The starting design is an 87-residue minibinder that rests its second helix and the following loop against the target, a DUF4387 domain-containing protein.

Target sequence: MTTTKLSELAKTIRSKNAGTDKITFDIIFREQETYDRVKKSGVLSRERVCAILGLPERRLTDFVEYDPAFAIKFTISRVRPSGSPGDPDIFGAQQYAPFLDVKVPL

Starting design: SIDLNQDVSGFSRREREELERALKREIRKLKRRVEYWRRLVRRAEAEEGPESERAKRLRRELEKVQKPRREYLWFMILNGFNVKDVQ

Co-folded model of the target and the binder:
């Protein structure tokens, strides 16, 4: 067994609406070694985040590796405002959930 | 010291701004201490090697300053404060 789940490595995995048209994610680690390992693995690159969420890269409006806090923070735009007709609240919850089970090489 | 378990959701704009300034002041103070200890660590690593007992001891002292600074940064991030100018 050479992988582990992101949820077992992270201190925090969360998302929140930013207004009606964006969602911000924060993935935070407790220790330098864990943070560096996840970064070097590439499992949370710009491309992989978009792939995990099923979105084209143009939907990723901000992505930062904030080293002093061992944090990866990124923001996506929504196609439809949150709560509008046809909004898949389940989709937002499912997008969040796939990060919990992301496999990270050890 | 600043209470990092406090609930800021009911803070007025003025209260948030005052707290943000206080947090940034502490983070900047700690950054100067981090820079001091980093210089000592780098010197010990260059002179005696990164696995020397002196380098290991100094890295432990550095972490005693880095950890509280990181906790302030976590609080700022999770409560929506701007961290861009305090790296």
């Amino acid at each position: 067994m050479t992988t582990t789940k992101l949820s077992e490595l992270a201190k925090t995995i969360r998302s929140k609406n930013a207004g009606t048209d964006k969602i911000t994610f924060d993935i935070i680690f407790r220790e330098q070694e864990t943070y560096d390992r996840v970064k070097k693995s590439g499992v949370l690159s710009r491309e992989r985040v978009c792939a995990i969420l099923g979105l084209p890269e143009r939907r990723l409006t901000d992505f930062v590796e904030y080293d002093p806090a061992f944090a990866i923070k990124f923001t996506i735009s929504r196609v439809r405002p949150s709560g509008s007709p046809g909004d898949p609240d389940i989709f937002g919850a499912q997008q969040y959930a796939p990060f919990l089970d992301v496999k990270v090489p050890l | 010291s600043i209470d990092l378990n406090q609930d800021v959701s009911g803070f007025s704009r003025r209260e948030r701004e005052e707290l943000e300034r206080a947090l940034k002041r502490e983070i900047r103070k700690l950054k100067r201490r981090v820079e001091y200890w980093r210089r000592l660590v780098r010197r010990a690593e260059a002179e005696e090697g990164p696995e020397s007992e002196r380098a290991k001891r100094l890295r432990r002292e550095l972490e005693k300053v880095q950890k509280p600074r990181r906790e302030y940064l976590w609080f700022m991030i999770l409560n929506g404060f701007n961290v861009k100018d305090v790296q």

On that helix, binder R70, L73, W74 and L78 face a short target helix (P68 and A69), strand residues K11, R14, I28, Y66 and F70, and loop residue R30. Binder V83 and Q87 lie against target Y66. All structures and outcomes here are computed, and none is measured. Each step makes one edit to the binder's parent sequence, the best design so far.

## Step 1: R70Y

Binder R70, in the second helix, lies against target A69 and F70. What happens if it becomes tyrosine?

The predicted effect is strongly negative, and the variant cannot be placed reliably on the target. A rigid, neutral ring may be a poor substitute for arginine's flexible, charged chain.

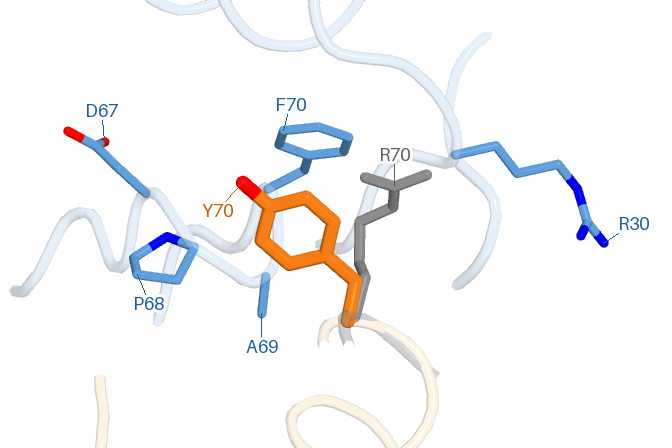
R70Y is overlaid on the parent's pose, old side chain gray and new orange, with target R30, P68, A69 and F70 in blue. Each close-up shows one of several predicted models, with close polar atoms joined by dashes; the text follows the consensus of the predictions, so the two can differ.

## Step 2: L73V

One turn along, binder L73 touches target Y66 and P68. How does the smaller valine fare?

It gives a far poorer predicted binder with no dependable pose. Valine may be too short to reach these rings, and it is less suited to a helix.

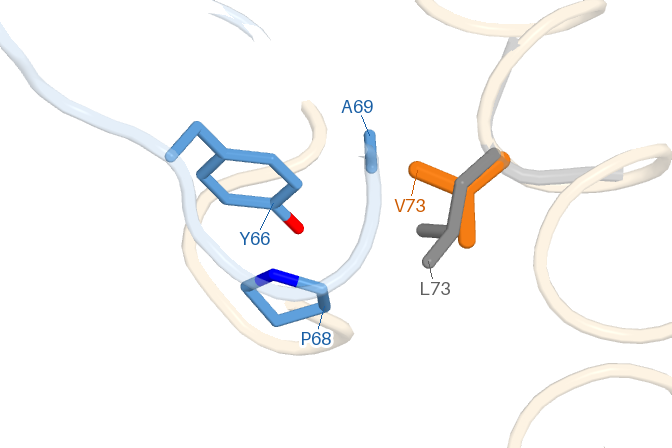
L73V is overlaid on the parent's pose beside target Y66, P68 and A69.

## Step 3: V83L

Binder loop residue V83 rests on target Y66 and makes a backbone hydrogen bond to it. What does leucine do here?

Predicted affinity is essentially unchanged, and the edit is not kept. L83 still touches Y66 without the hydrogen bond, while binder I77 gains contact with target D26. These changes may offset each other.

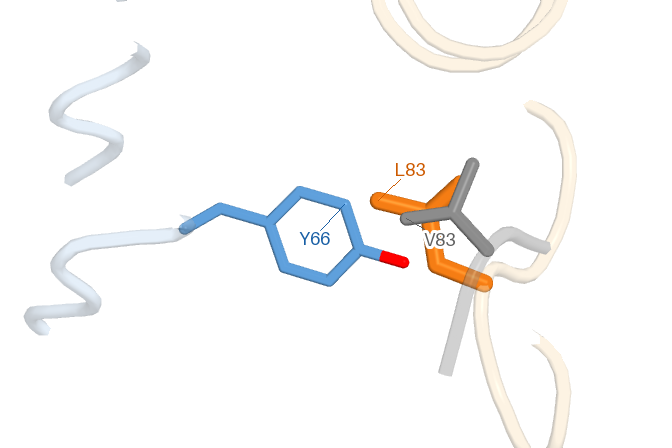
V83L is shown with target Y66.

## Step 4: R70I

How does isoleucine do in place of binder R70, against target A69 and F70?

The calculation strongly disfavors it and finds no reliable placement. A short, branched hydrocarbon apparently cannot supply what arginine does, perhaps reach or charge.

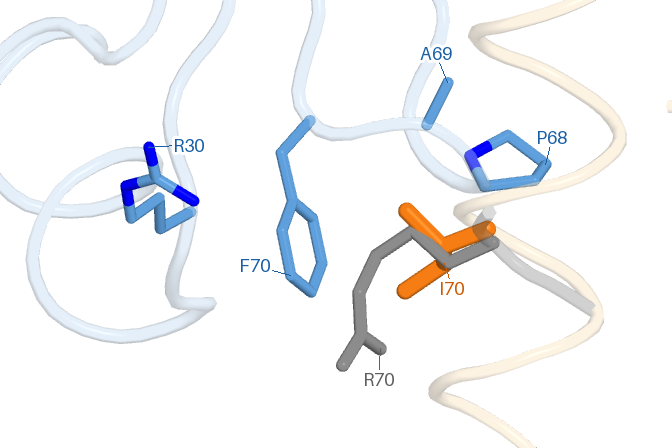
R70I is overlaid on the parent's pose near target R30, A69 and F70.

## Step 5: W74E

In the second helix, binder W74 contacts target K11, I28, R30 and A69 and hydrogen bonds to the A69 backbone. What follows from an edit to glutamate?

Predicted affinity decreases. E74 touches K11 and I28 and forms a salt bridge with K11, but loses R30 and A69. The charge pair probably cannot repay the loss of the broad ring and its hydrogen bond.

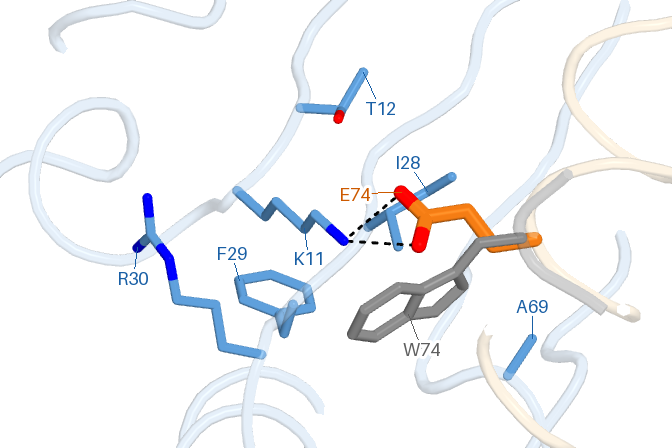
W74E appears among target K11, I28, R30 and A69.

## Step 6: R42E

Binder R42, in the first helix, has no lasting contact with the target. What does reversing its charge with glutamate do?

The edit is predicted to strengthen binding and joins the parent sequence. E42 also stays off the target, though binder I77 gains contact with target D26. The contacts offer no direct explanation; a better charge balance in this arginine-rich helix is one possibility.

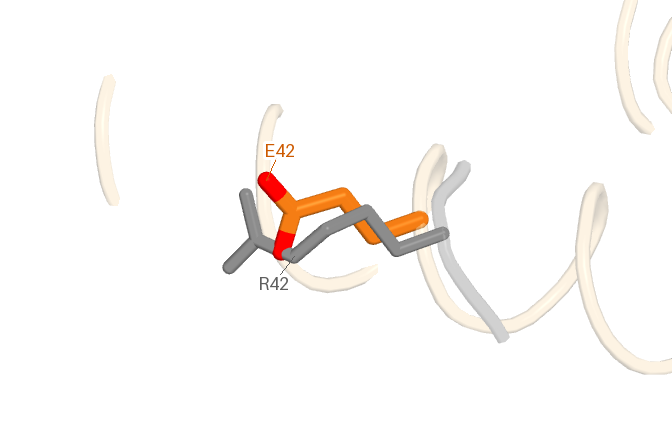
R42E is shown with no target residue close enough to draw.

## Step 7: L78W

Binder L78, in the second helix, now touches target R14 and shares a backbone hydrogen bond with it. How does tryptophan compare?

The predicted effect is neutral, so leucine stays. W78 keeps both interactions and adds target T12, suggesting room for a large ring but little reward for it.

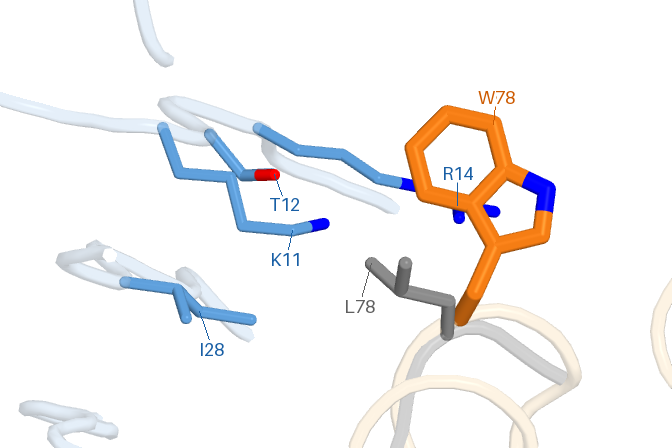
L78W appears beside target K11, T12, R14 and I28.

## Step 8: I77E

Binder I77, also in the second helix, sits against target D26. What happens with glutamate?

Predicted affinity decreases sharply, and no trustworthy pose emerges. The likely reason is that a negative charge replaces a hydrophobic group beside the already negative D26.

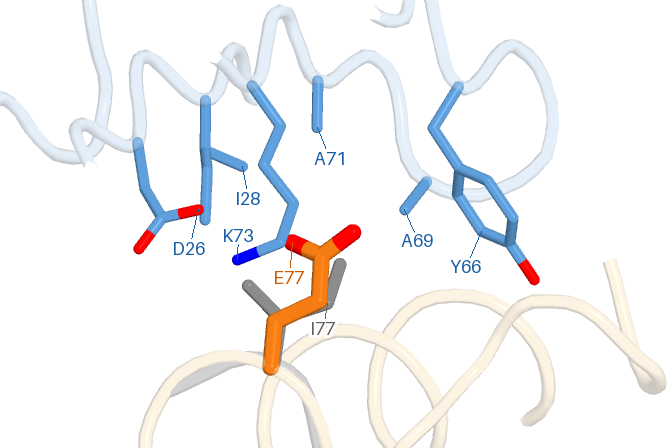
I77E is overlaid on the parent's pose near target D26, I28, Y66 and K73.

## Step 9: L73Q

Binder L73 still lies against target Y66 and P68. What is the effect of glutamine?

The variant is a poorer predicted binder. Q73 touches target A69 instead, and binder I77 shifts from target D26 to Y66. Binder V83 loses its hydrogen bond to Y66, and binder K84 its salt bridge with target D62. A polar amide seems to suit this nonpolar patch poorly, unsettling its neighbors.

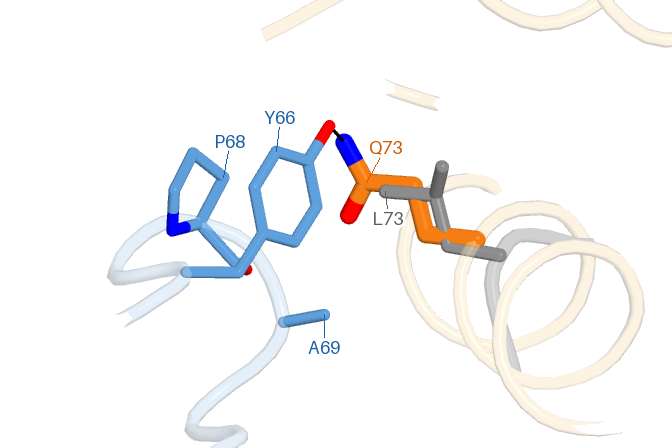
L73Q is shown with target Y66, P68 and A69.

## Step 10: R70Y

With E42 in the parent sequence, binder R70 touches only target F70. How does tyrosine fare in this setting?

It is again strongly disfavored by the calculation, leaving the pose uncertain. The preference for arginine appears to survive the distant charge reversal.

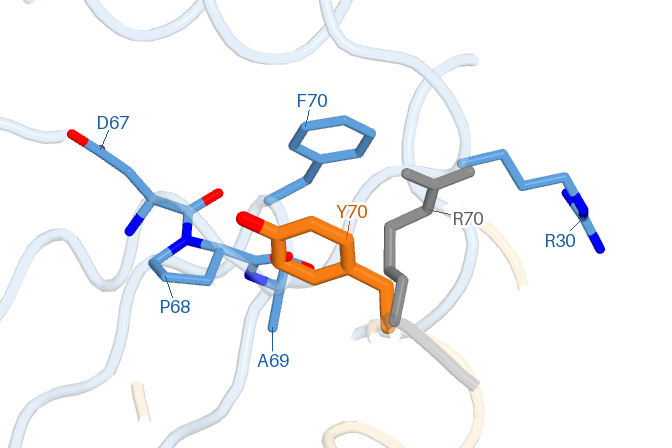
R70Y is overlaid on the parent's pose beside target R30, A69 and F70.

## Step 11: I27V

Binder I27, in the first helix, makes no consistent target contact. What comes of trimming it to valine?

The predicted effect is positive, and V27 is carried forward. It also stays off the target, while binder R70 regains target A69. A subtle shift within the binder could be responsible, but the contacts leave the cause open.

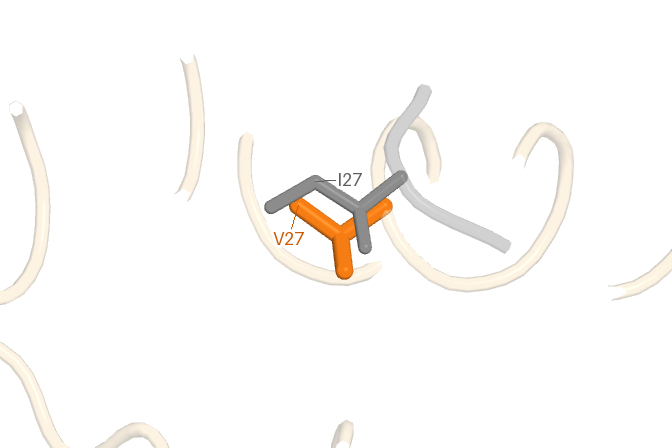
I27V is shown with no target residue within drawing range.

## Step 12: V83I

Binder V83 touches target Y66 and hydrogen bonds to it through the backbone. What does isoleucine change?

Predicted affinity holds about level, and valine stays. I83 preserves both interactions. As with leucine, an extra carbon seems to add nothing useful.

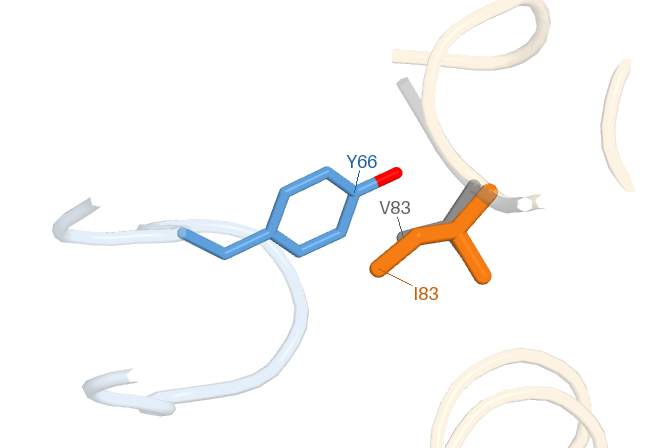
V83I appears next to target Y66.

## Step 13: R69V

Binder R69, in the second helix, only grazes target P68. What happens when it becomes valine?

The edit is predicted to weaken binding greatly. V69 has no stable target contact, binder R70 loses target A69, and binder Q87 loses target P68. So light a contact hardly explains the drop; valine's low helix propensity may disturb the surrounding structure.

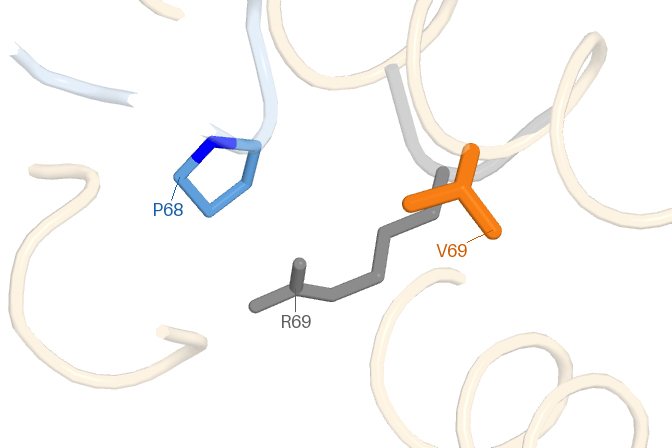
R69V is shown near target P68.

## Step 14: Q87V

The binder's C-terminal Q87 rests on target Y66 and P68. How does valine do there?

It makes a better predicted binder and enters the parent sequence. V87 keeps both contacts, binder R69 settles against P68, and binder K84 reaches Y66. Binder L73 loses its Y66 contact and V83 its hydrogen bond. A small hydrophobic side chain plausibly suits the two target rings better than an amide.

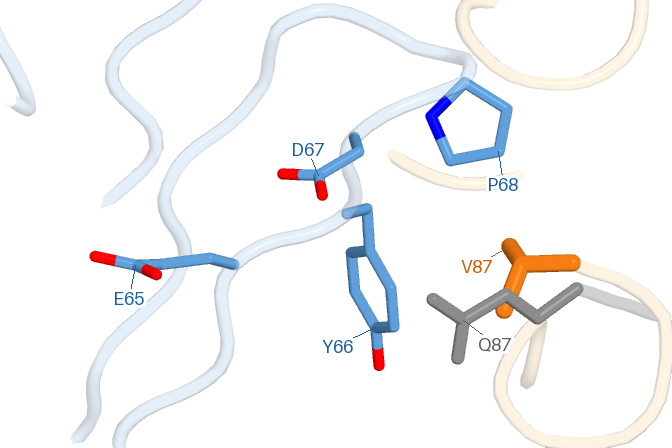
Q87V appears beside target E65, Y66, D67 and P68.

## Step 15: L73Y

Binder L73 now contacts target P68 and A69. What does tyrosine do in its place?

The predicted effect is negative. Y73 keeps both contacts, but binder R69 loses P68 and binder W74 no longer packs against A69. The bulkier ring may crowd its neighbors away from the target.

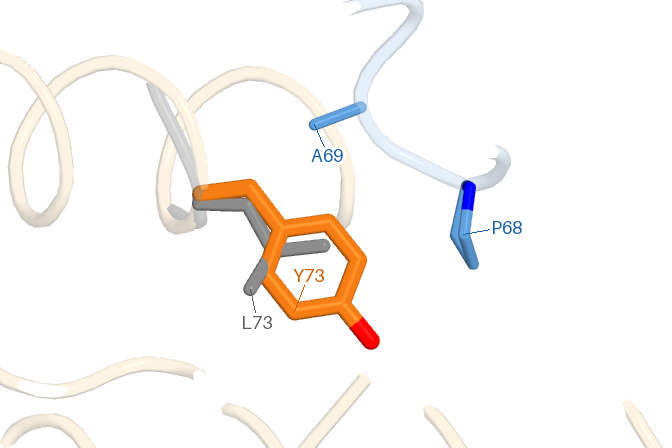
L73Y is shown with target P68 and A69.

## Step 16: I77E

Binder I77 now only brushes target R14, D26, I28, Y66, A69, A71 and K73. How does glutamate fare here?

The variant is a far poorer predicted binder, with no reliable placement. Although its contacts are light, this position seems enclosed, so glutamate would probably bury a charge near D26.

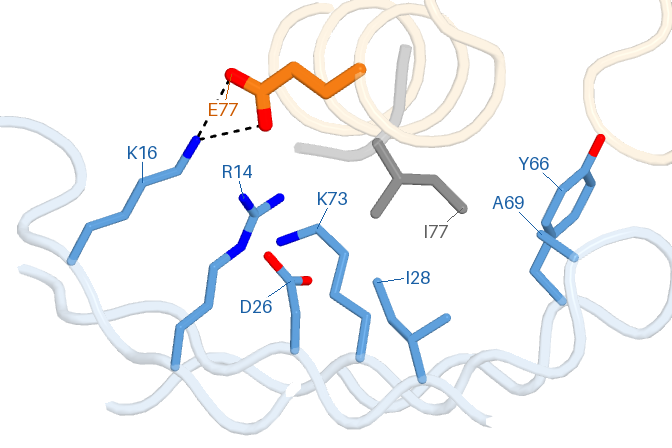
I77E appears among target R14, D26, I28, Y66 and K73.

## Step 17: L73I

What happens if binder L73, against target P68 and A69, becomes its isomer isoleucine?

Predicted affinity decreases. I73 retains only A69, and binder R69 also loses P68. Since size and hydrophobicity barely change, the position of the branch probably matters.

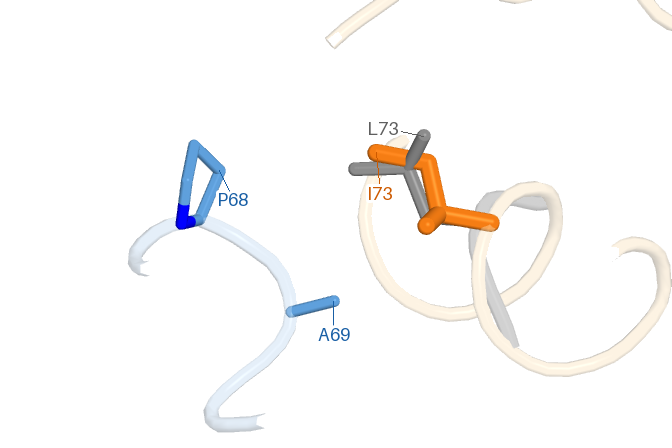
L73I is shown beside target P68 and A69.

## Step 18: R70M

Binder R70 lies against target A69 and F70. How does the long, flexible, uncharged methionine compare?

It is predicted to weaken binding severely, and no convincing pose is found. Together with tyrosine and isoleucine, this suggests that arginine's charged tip matters, though its contacts do not show why.

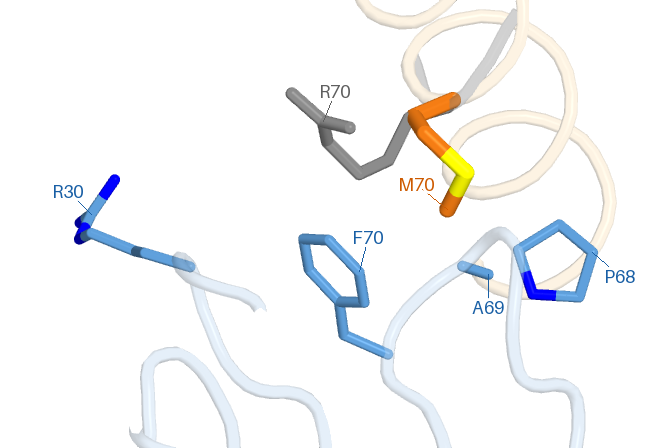
R70M is overlaid on the parent's pose near target R30, A69 and F70.

## What this target wants from a binder

The best design carries I27V, R42E and Q87V. It is a far better predicted binder than the start, with a confidently modelled interface.

Final design: SIDLNQDVSGFSRREREELERALKREVRKLKRRVEYWRRLVERAEAEEGPESERAKRLRRELEKVQKPRREYLWFMILNGFNVKDVV

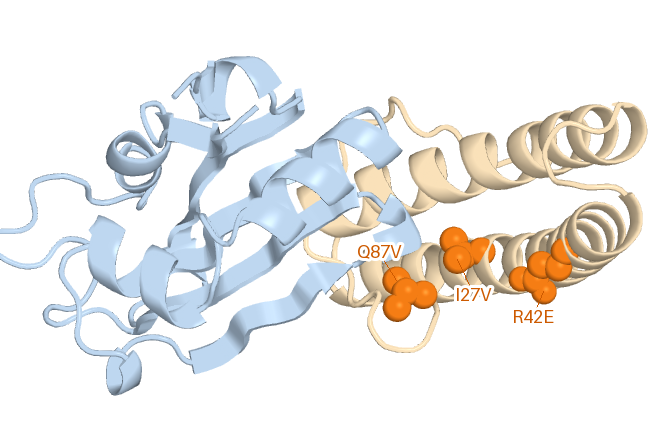
The final complex shows the target in pale blue and the binder in pale orange, with side chains changed from the start as orange spheres.

The predictions favor a helix that presents R69 to target P68, R70 to target A69 and F70, and L73 to target P68 and A69. Binder W74 spans target K11, I28, R30 and A69 and supplies a hydrogen bond, with hydrophobic I77 beside it. Binder position 78 accepts leucine or tryptophan against target R14.

In the binder's loop, the calculation accepts valine, leucine or isoleucine at 83 and prefers valine to glutamine at 87, both positions resting on target Y66. Binder K84 pairs with target D62, though no edit tests it. Away from the interface, V27 and E42 are favored for reasons that remain uncertain.

The predictions argue against valine at binder position 69, hydrophobic or aromatic substitutes at 70, and glutamate at 74 or 77. At 73 they favor leucine over beta-branched, polar or aromatic alternatives.